Engineer: The target is AlkB, an alpha-ketoglutarate-dependent dioxygenase from an Acidobacteriota bacterium, and the binder is a nanobody.

Target sequence: MSHQGQLFPTEQVWPDGFVYRPDFLSRTEEAKILEQIQGEMFKAVDFHGYTAKRRAAEYGLAYDFGSQRTTATKAFPEFLLQLRAHVAAFAGLQSSELVEGMILEYPPEAPIGWHRDAPQFGVVAGISLLSSARMRLRPYSAQGKILSVTLESRSIYVLRGSARWQWQHCIAPVERLRYSIVFRTLRQKERTEGSAPA

Starting nanobody: QVQLQESGGGLVQAGGSLRLSCAASGNISSDDYMGWYRQAPGKEREFVAGINIDGTDYADSVKGRFTISRDNAKNTVYLQMNSLKPEDTAVYYCAAMLISEDEDYWGQGTQVTVSS

Co-folded model of the target and the binder:
Amino acid sequence: MSHQGQLFPTEQVWPDGFVYRPDFLSRTEEAKILEQIQGEMFKAVDFHGYTAKRRAAEYGLAYDFGSQRTTATKAFPEFLLQLRAHVAAFAGLQSSELVEGMILEYPPEAPIGWHRDAPQFGVVAGISLLSSARMRLRPYSAQGKILSVTLESRSIYVLRGSARWQWQHCIAPVERLRYSIVFRTLRQKERTEGSAPA
Amino acid sequence: QVQLQESGGGLVQAGGSLRLSCAASGNISSDDYMGWYRQAPGKEREFVAGINIDGTDYADSVKGRFTISRDNAKNTVYLQMNSLKPEDTAVYYCAAMLISEDEDYWGQGTQVTVSS
Repeated sequence: MSHQGQLFPTEQVWPDGFVYRPDFLSRTEEAKILEQIQGEMFKAVDFHGYTAKRRAAEYGLAYDFGSQRTTATKAFPEFLLQLRAHVAAFAGLQSSELVEGMILEYPPEAPIGWHRDAPQFGVVAGISLLSSARMRLRPYSAQGKILSVTLESRSIYVLRGSARWQWQHCIAPVERLRYSIVFRTLRQKERTEGSAPA
Repeated sequence: QVQLQESGGGLVQAGGSLRLSCAASGNISSDDYMGWYRQAPGKEREFVAGINIDGTDYADSVKGRFTISRDNAKNTVYLQMNSLKPEDTAVYYCAAMLISEDEDYWGQGTQVTVSS
């Protein structure tokens, strides 16, 4: 029978809505995906005269926050459709809800800075390939401890709820070439249908 | 090390505008996050707006009224505050959160007072 006089908080609590699963992909699945990635065209990420070290390939639906319209981008290739279905099942979603996909290439020393994903998206699911990276998480209020998790190759993480909206995250500079595949849903309040830009 | 210096605070009537500036010195890159936070008397510090290479983010209470921007040549972040309300009254702090460090850098704050 425990006594109440000396109870202490035991361990750091991860943000509500943060999920991490190592070994989400088999080594065979990873190898096939990595082979398919070699055929994809990556673009530089530019911001006001600065080029990030990471590069990206985008698929599916892009949401233009300023116009509140969606713009079709490249269709998902078959290997991403298969992966999307696996991710959706894991995250308790329908495949069709994962409307946006992105492959990110992180050459050695590439990071991604502190951010929350764009507000037009809802659930975020990310898969790590080839090598690991350190993900750090902080409350966006800037009050509280920074948490750290190693994103092992072949792992998946999911951000929803508090983890998605009340925490920022970053990827520390990677030591070796890494790929990540990210799928996102639309935010419930920002549903749109395809139409000509205004 | 990073040092941050805010300016541009003051007294303004409701509906008015102010522009805050935060000059940063030291080693900051566009991947690093800079932001504005505020604290009213008796309240917790709250996020207002932030910026890095990936874009901007805003608290719901200021979206559409406040705009954050960054001049990398001057190493300065700005907060344009329009349509100010009495509830915007607070000390506004500039902060920098570097990818490479666990500790954050903070300015001394600048007072914004919005009279009705």

What is the site like?

Analyst: It is mostly loops, with some strands, and mixes arginines (R54, R116, R136, R138) with aromatics such as Y50 and W114. Numbering is sequential along each chain, with no antibody scheme. Every structure and outcome here is computed rather than measured.

Engineer: True or false: D57Y, in CDR2, changes predicted binding very little.

Analyst: False; it deteriorates sharply. D57 forms a salt bridge with target R116, which tyrosine cannot replace, and the mutant has no reliable bound position.

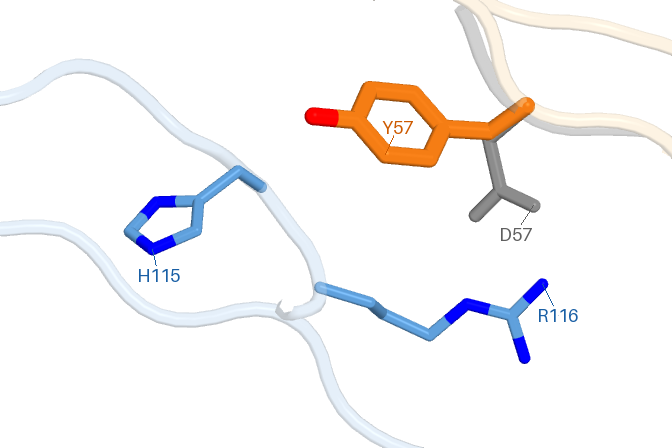
D57Y laid onto the earlier pose, with the old side chain gray, the new one orange and target H115 and R116 blue. Only one of the repeated predictions is pictured each time, with dashes for its possible hydrogen bonds; the text counts only contacts that most of the models share.

Engineer: Tag the D57Q mutant: better, worse or tie.

Analyst: Worse, by a wide predicted margin. Glutamine is polar but neutral, and again no convincing complex emerges, suggesting that target R116 needs a charged partner.

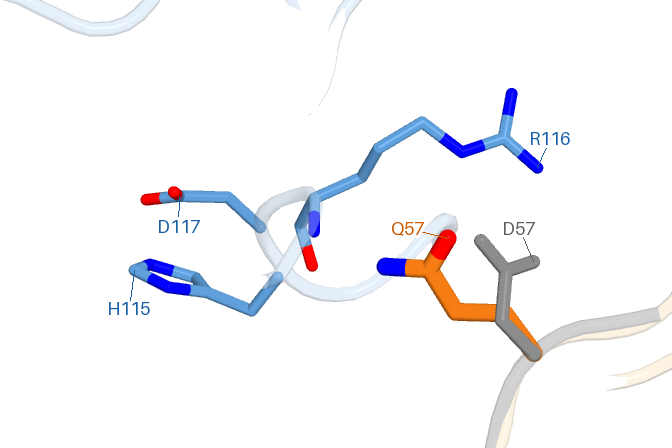
D57Q laid onto the earlier pose, beside target H115, R116 and D117.

Engineer: Does E101D, in CDR3, improve complementarity?

Analyst: No, predicted binding is about unchanged. The backbone hydrogen bond to target R136 goes, as does one from binder R45 to target Q143, so neither seems essential. The baseline keeps E101.

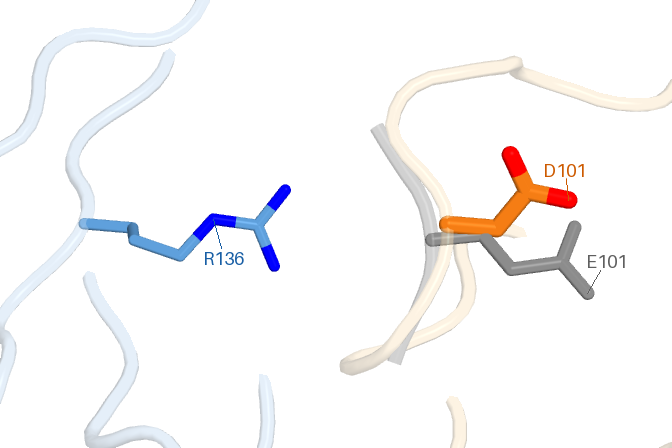
E101D beside target R136.

Engineer: True or false: N52F, in CDR2, makes little difference.

Analyst: False; modelled binding falls steeply. N52 hydrogen-bonds to the backbone of target W114. Phenylalanine cannot, and is probably too bulky; the nanobody's placement becomes uncertain.

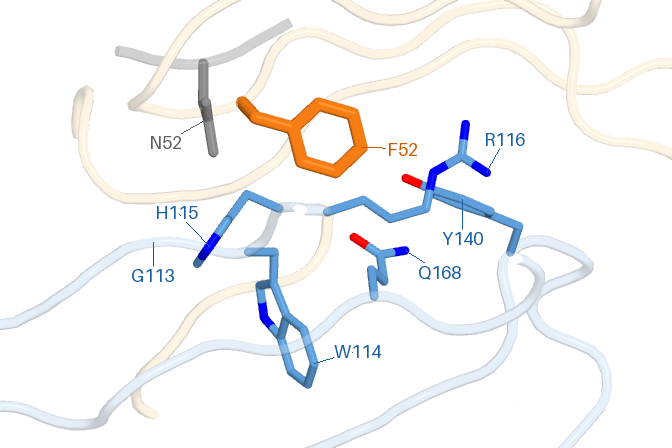
N52F with target G113, W114 and H115.

Engineer: Is E101Q better, worse or a tie?

Analyst: A predicted tie, so the swap is dropped. The backbone hydrogen bond to target R136 survives, and the charge here appears dispensable.

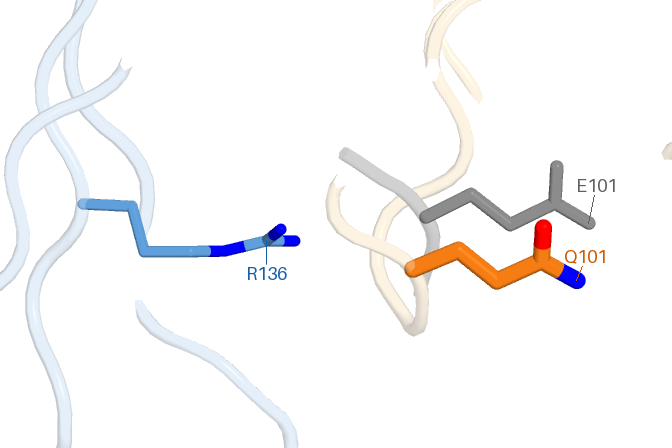
E101Q beside target R136.

Engineer: Does N52Y improve the fit?

Analyst: No, expected binding worsens greatly. In place of the bond to target W114, there is no trustworthy docking at all. A hydroxyl apparently cannot make a large ring acceptable here.

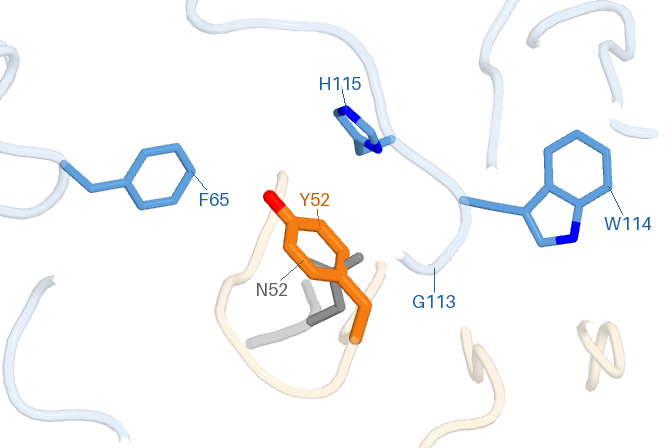
N52Y with target F65, G113, W114 and H115.

Engineer: True or false: M97Y, in CDR3, leaves binding much as it is.

Analyst: False; predicted binding deteriorates badly, with no dependable pose. Flexible methionine lies against target R138, where a broad, rigid ring may not fit.

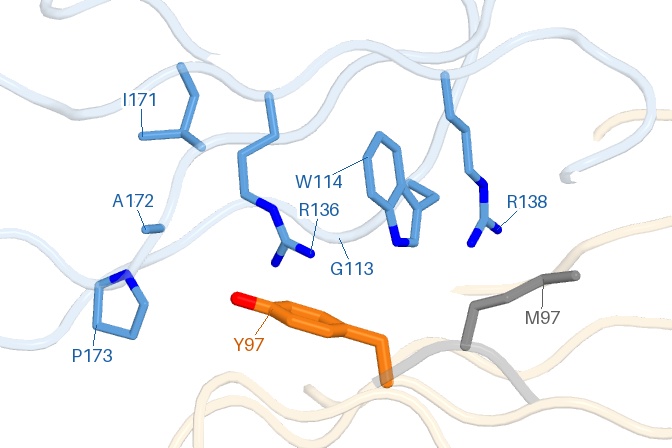
M97Y with target W114, R136 and R138.

Engineer: Which tag suits D102F, also in CDR3?

Analyst: Worse, with a large predicted loss. Phenylalanine touches target R136 and I146 but gives up the salt bridge to R136, and the backbone bonds of binder R45 and E101 disappear. Nonpolar contact seems a poor substitute for that charge pair.

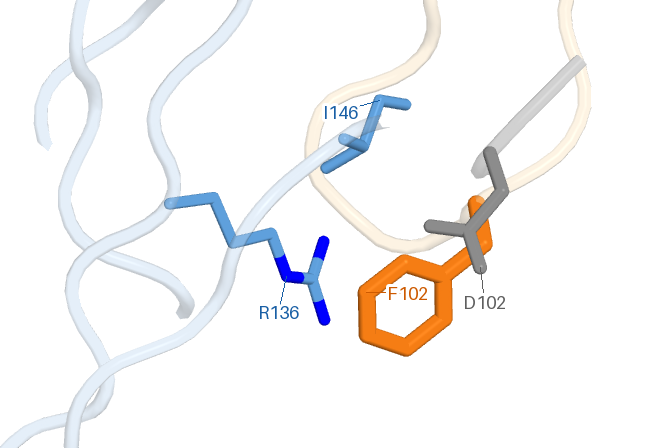
D102F with target R136 and I146.

Engineer: Does G55F, in CDR2, improve complementarity?

Analyst: Yes, predicted binding improves. Glycine only grazes target F47, whereas the ring settles against target F65, I112 and H115, plausibly burying an unused, largely nonpolar patch. Binder D31 and D54 gain packing against target P111 and R54 respectively, though binder R45 loses its bond. This mutant becomes the baseline.

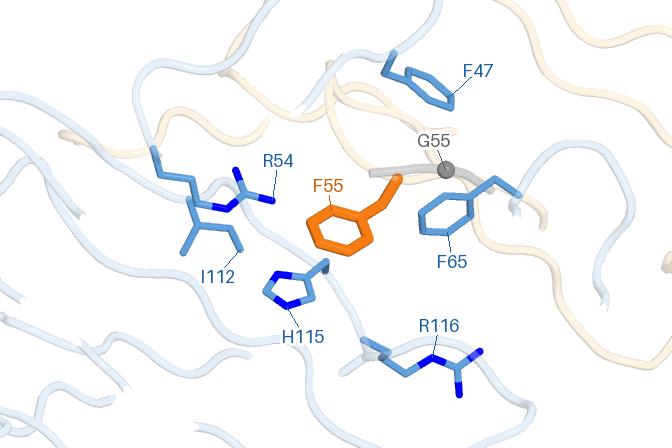
G55F with target F47, F65, I112 and H115.

Engineer: True or false: against that baseline, I53L changes little.

Analyst: False; modelled binding improves. Isoleucine in this CDR2 position rests on target Y50, while leucine also reaches target F47 and A52, perhaps because it branches farther from the backbone. Binder N52 adds a hydrogen bond to the backbone of target G113. The swap is kept.

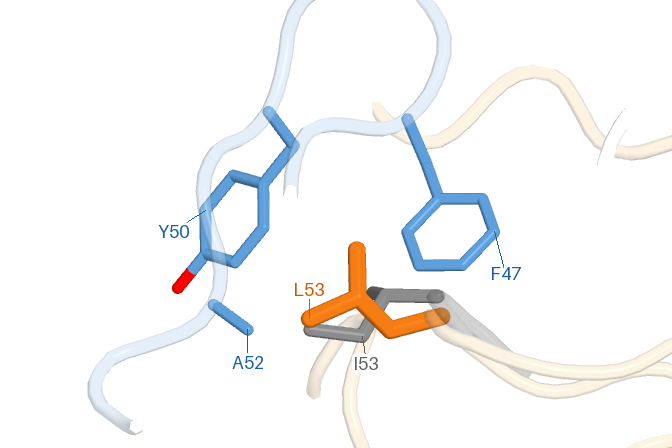
I53L with target F47, Y50 and A52.

Engineer: Better, worse or tie for D57E?

Analyst: Worse, the prediction says. Glutamate keeps the salt bridge to target R116 and adds hydrogen bonds to its backbone and to target Q168. However, binder Y33 loses its packing against Q168, and binder N52 loses target G113. The extra length may displace these neighbours.

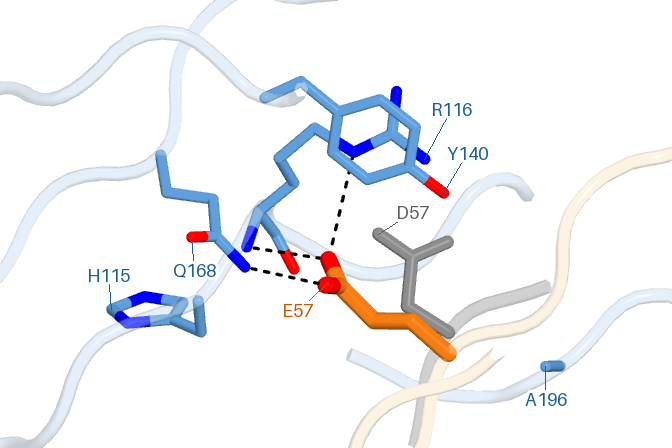
D57E with target H115, R116 and Q168.

Engineer: Does L53P give a better fit?

Analyst: No, computed binding worsens markedly. Proline retains only target Y50. Binder L98 loses a backbone bond to target W114, and binder D31 leaves target P111, although binder T56 and I99 gain contacts. Proline's constrained backbone may distort the loop.

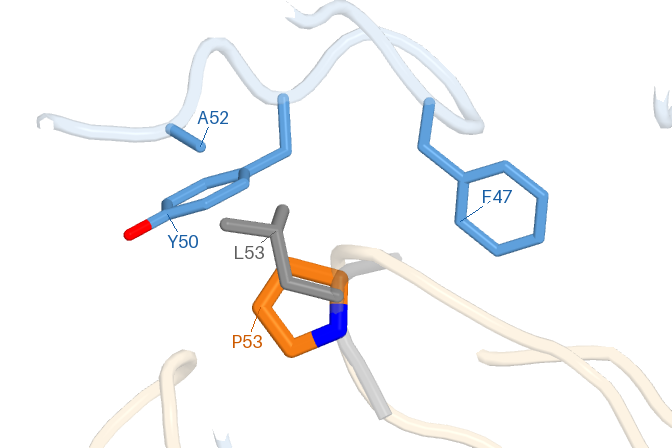
L53P with target F47, Y50 and A52.

Engineer: True or false: N52S has little effect.

Analyst: False; predicted binding improves. Serine keeps the bond to the backbone of target W114 while letting go of G113. Binder D31 gains a hydrogen bond to target Y50, and binder D54 loses packing against target R54. A smaller polar group probably sits more easily in this spot. N52S joins the baseline.

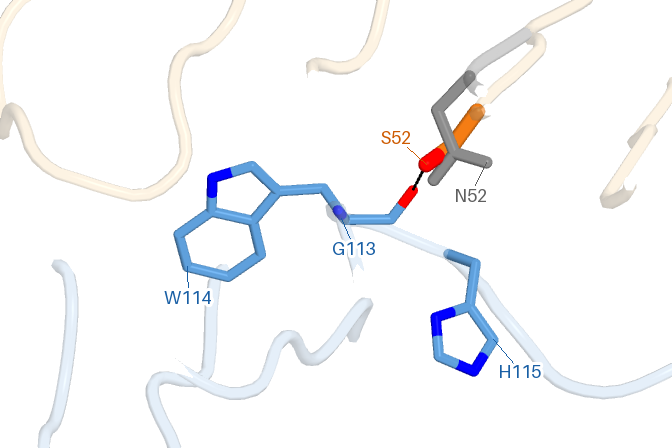
N52S with target G113, W114 and H115.

Engineer: Tag I99W, in CDR3.

Analyst: Worse, and heavily so in the model. Isoleucine covers target P111, I112 and G113; tryptophan keeps P111 and the backbone bond to target R136 but trades the others for C170 and P173. Binder D31 loses its bond to target Y50. The ring may be too large for isoleucine's niche.

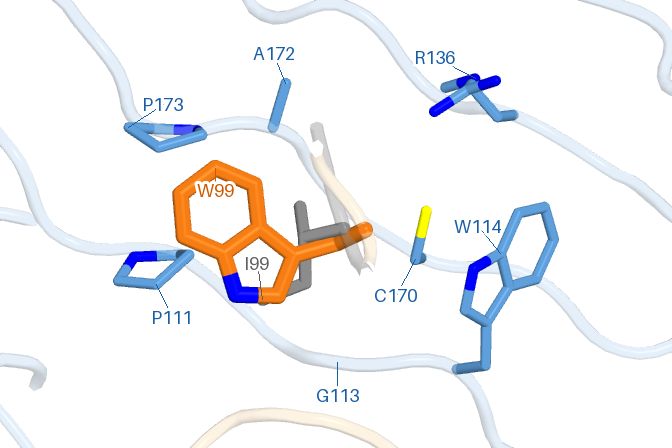
I99W with target P111, R136, C170 and P173.

Engineer: Does L53V improve complementarity?

Analyst: No, expected binding is roughly unchanged, and leucine stays. Valine holds target Y50 but not F47 or A52, and binder S52 loses its bond to target W114. The contacts do not explain why this costs so little.

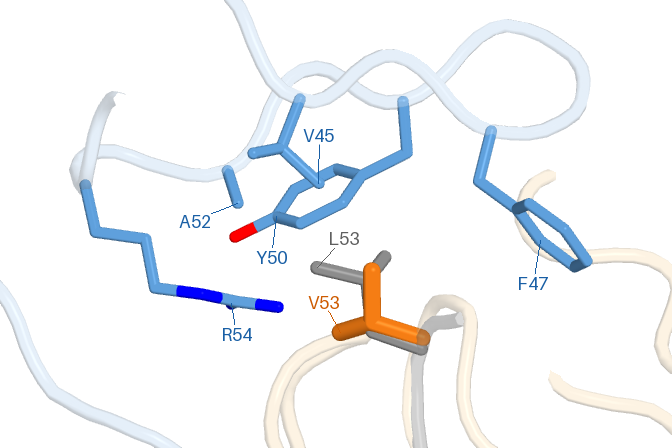
L53V with target F47, Y50 and A52.

Engineer: True or false: F55S hardly alters binding.

Analyst: False; predicted binding drops a long way. Serine keeps target H115 but loses F65 and I112, and the nanobody shifts. Binder D54 exchanges target F47 for a bond to G113, and binder D31 loses its bond to target Y50. The ring seems to anchor this loop.

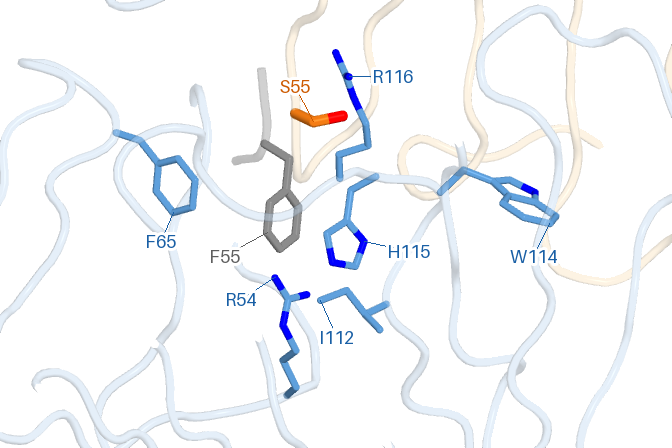
F55S with target F65, I112 and H115.

Engineer: Is D54E, in CDR2, better, worse or a tie?

Analyst: A tie, as computed. Both acids touch target F47 and pair with target R54. Glutamate also reaches target F65, to no evident benefit, so D54 remains.

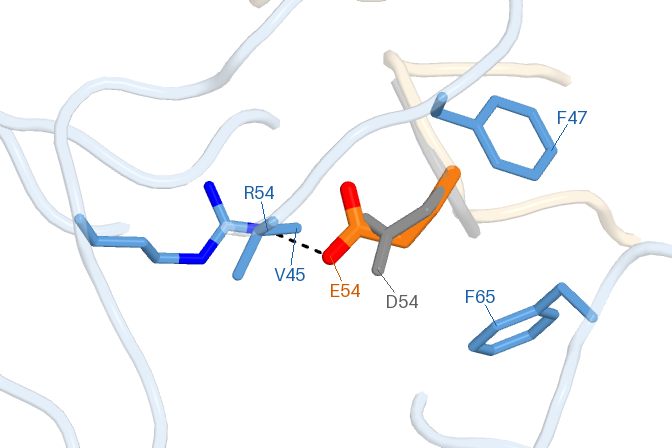
D54E with target F47, R54 and F65.

Engineer: Which design comes out best overall?

Analyst: The one carrying G55F, I53L and N52S, all in CDR2. It is predicted to bind far better than the start, with a confidently modelled interface.

Final nanobody: QVQLQESGGGLVQAGGSLRLSCAASGNISSDDYMGWYRQAPGKEREFVAGISLDFTDYADSVKGRFTISRDNAKNTVYLQMNSLKPEDTAVYYCAAMLISEDEDYWGQGTQVTVSS

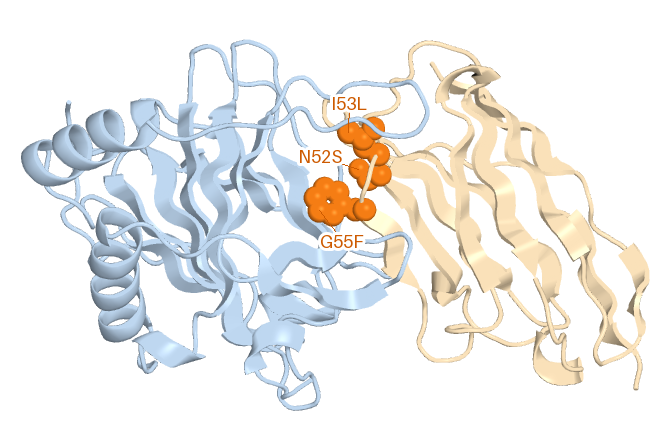
The final complex, with the target pale blue, the binder pale orange and the side chains changed by N52S, I53L and G55F as orange spheres.

Engineer: What does this target want from a binder?

Analyst: The predictions favor acids facing its arginines: binder D54, D57, D102 and D104 pair with target R54, R116, R136 and R138, in that order. Position 54 accepts either acid, while 57 prefers aspartate. Position 101 tolerates losing its charge.

They also favor well-fitted nonpolar side chains: phenylalanine at 55 against target F65, I112 and H115, leucine or valine at 53 against target Y50, methionine at 97 and isoleucine at 99. Position 52 does best with a small hydrogen-bonding side chain facing the backbone of target W114. Avoid neutral replacements at 57 and 102, proline at 53, very small residues at 55, and aromatic rings at 52, 97 and 99.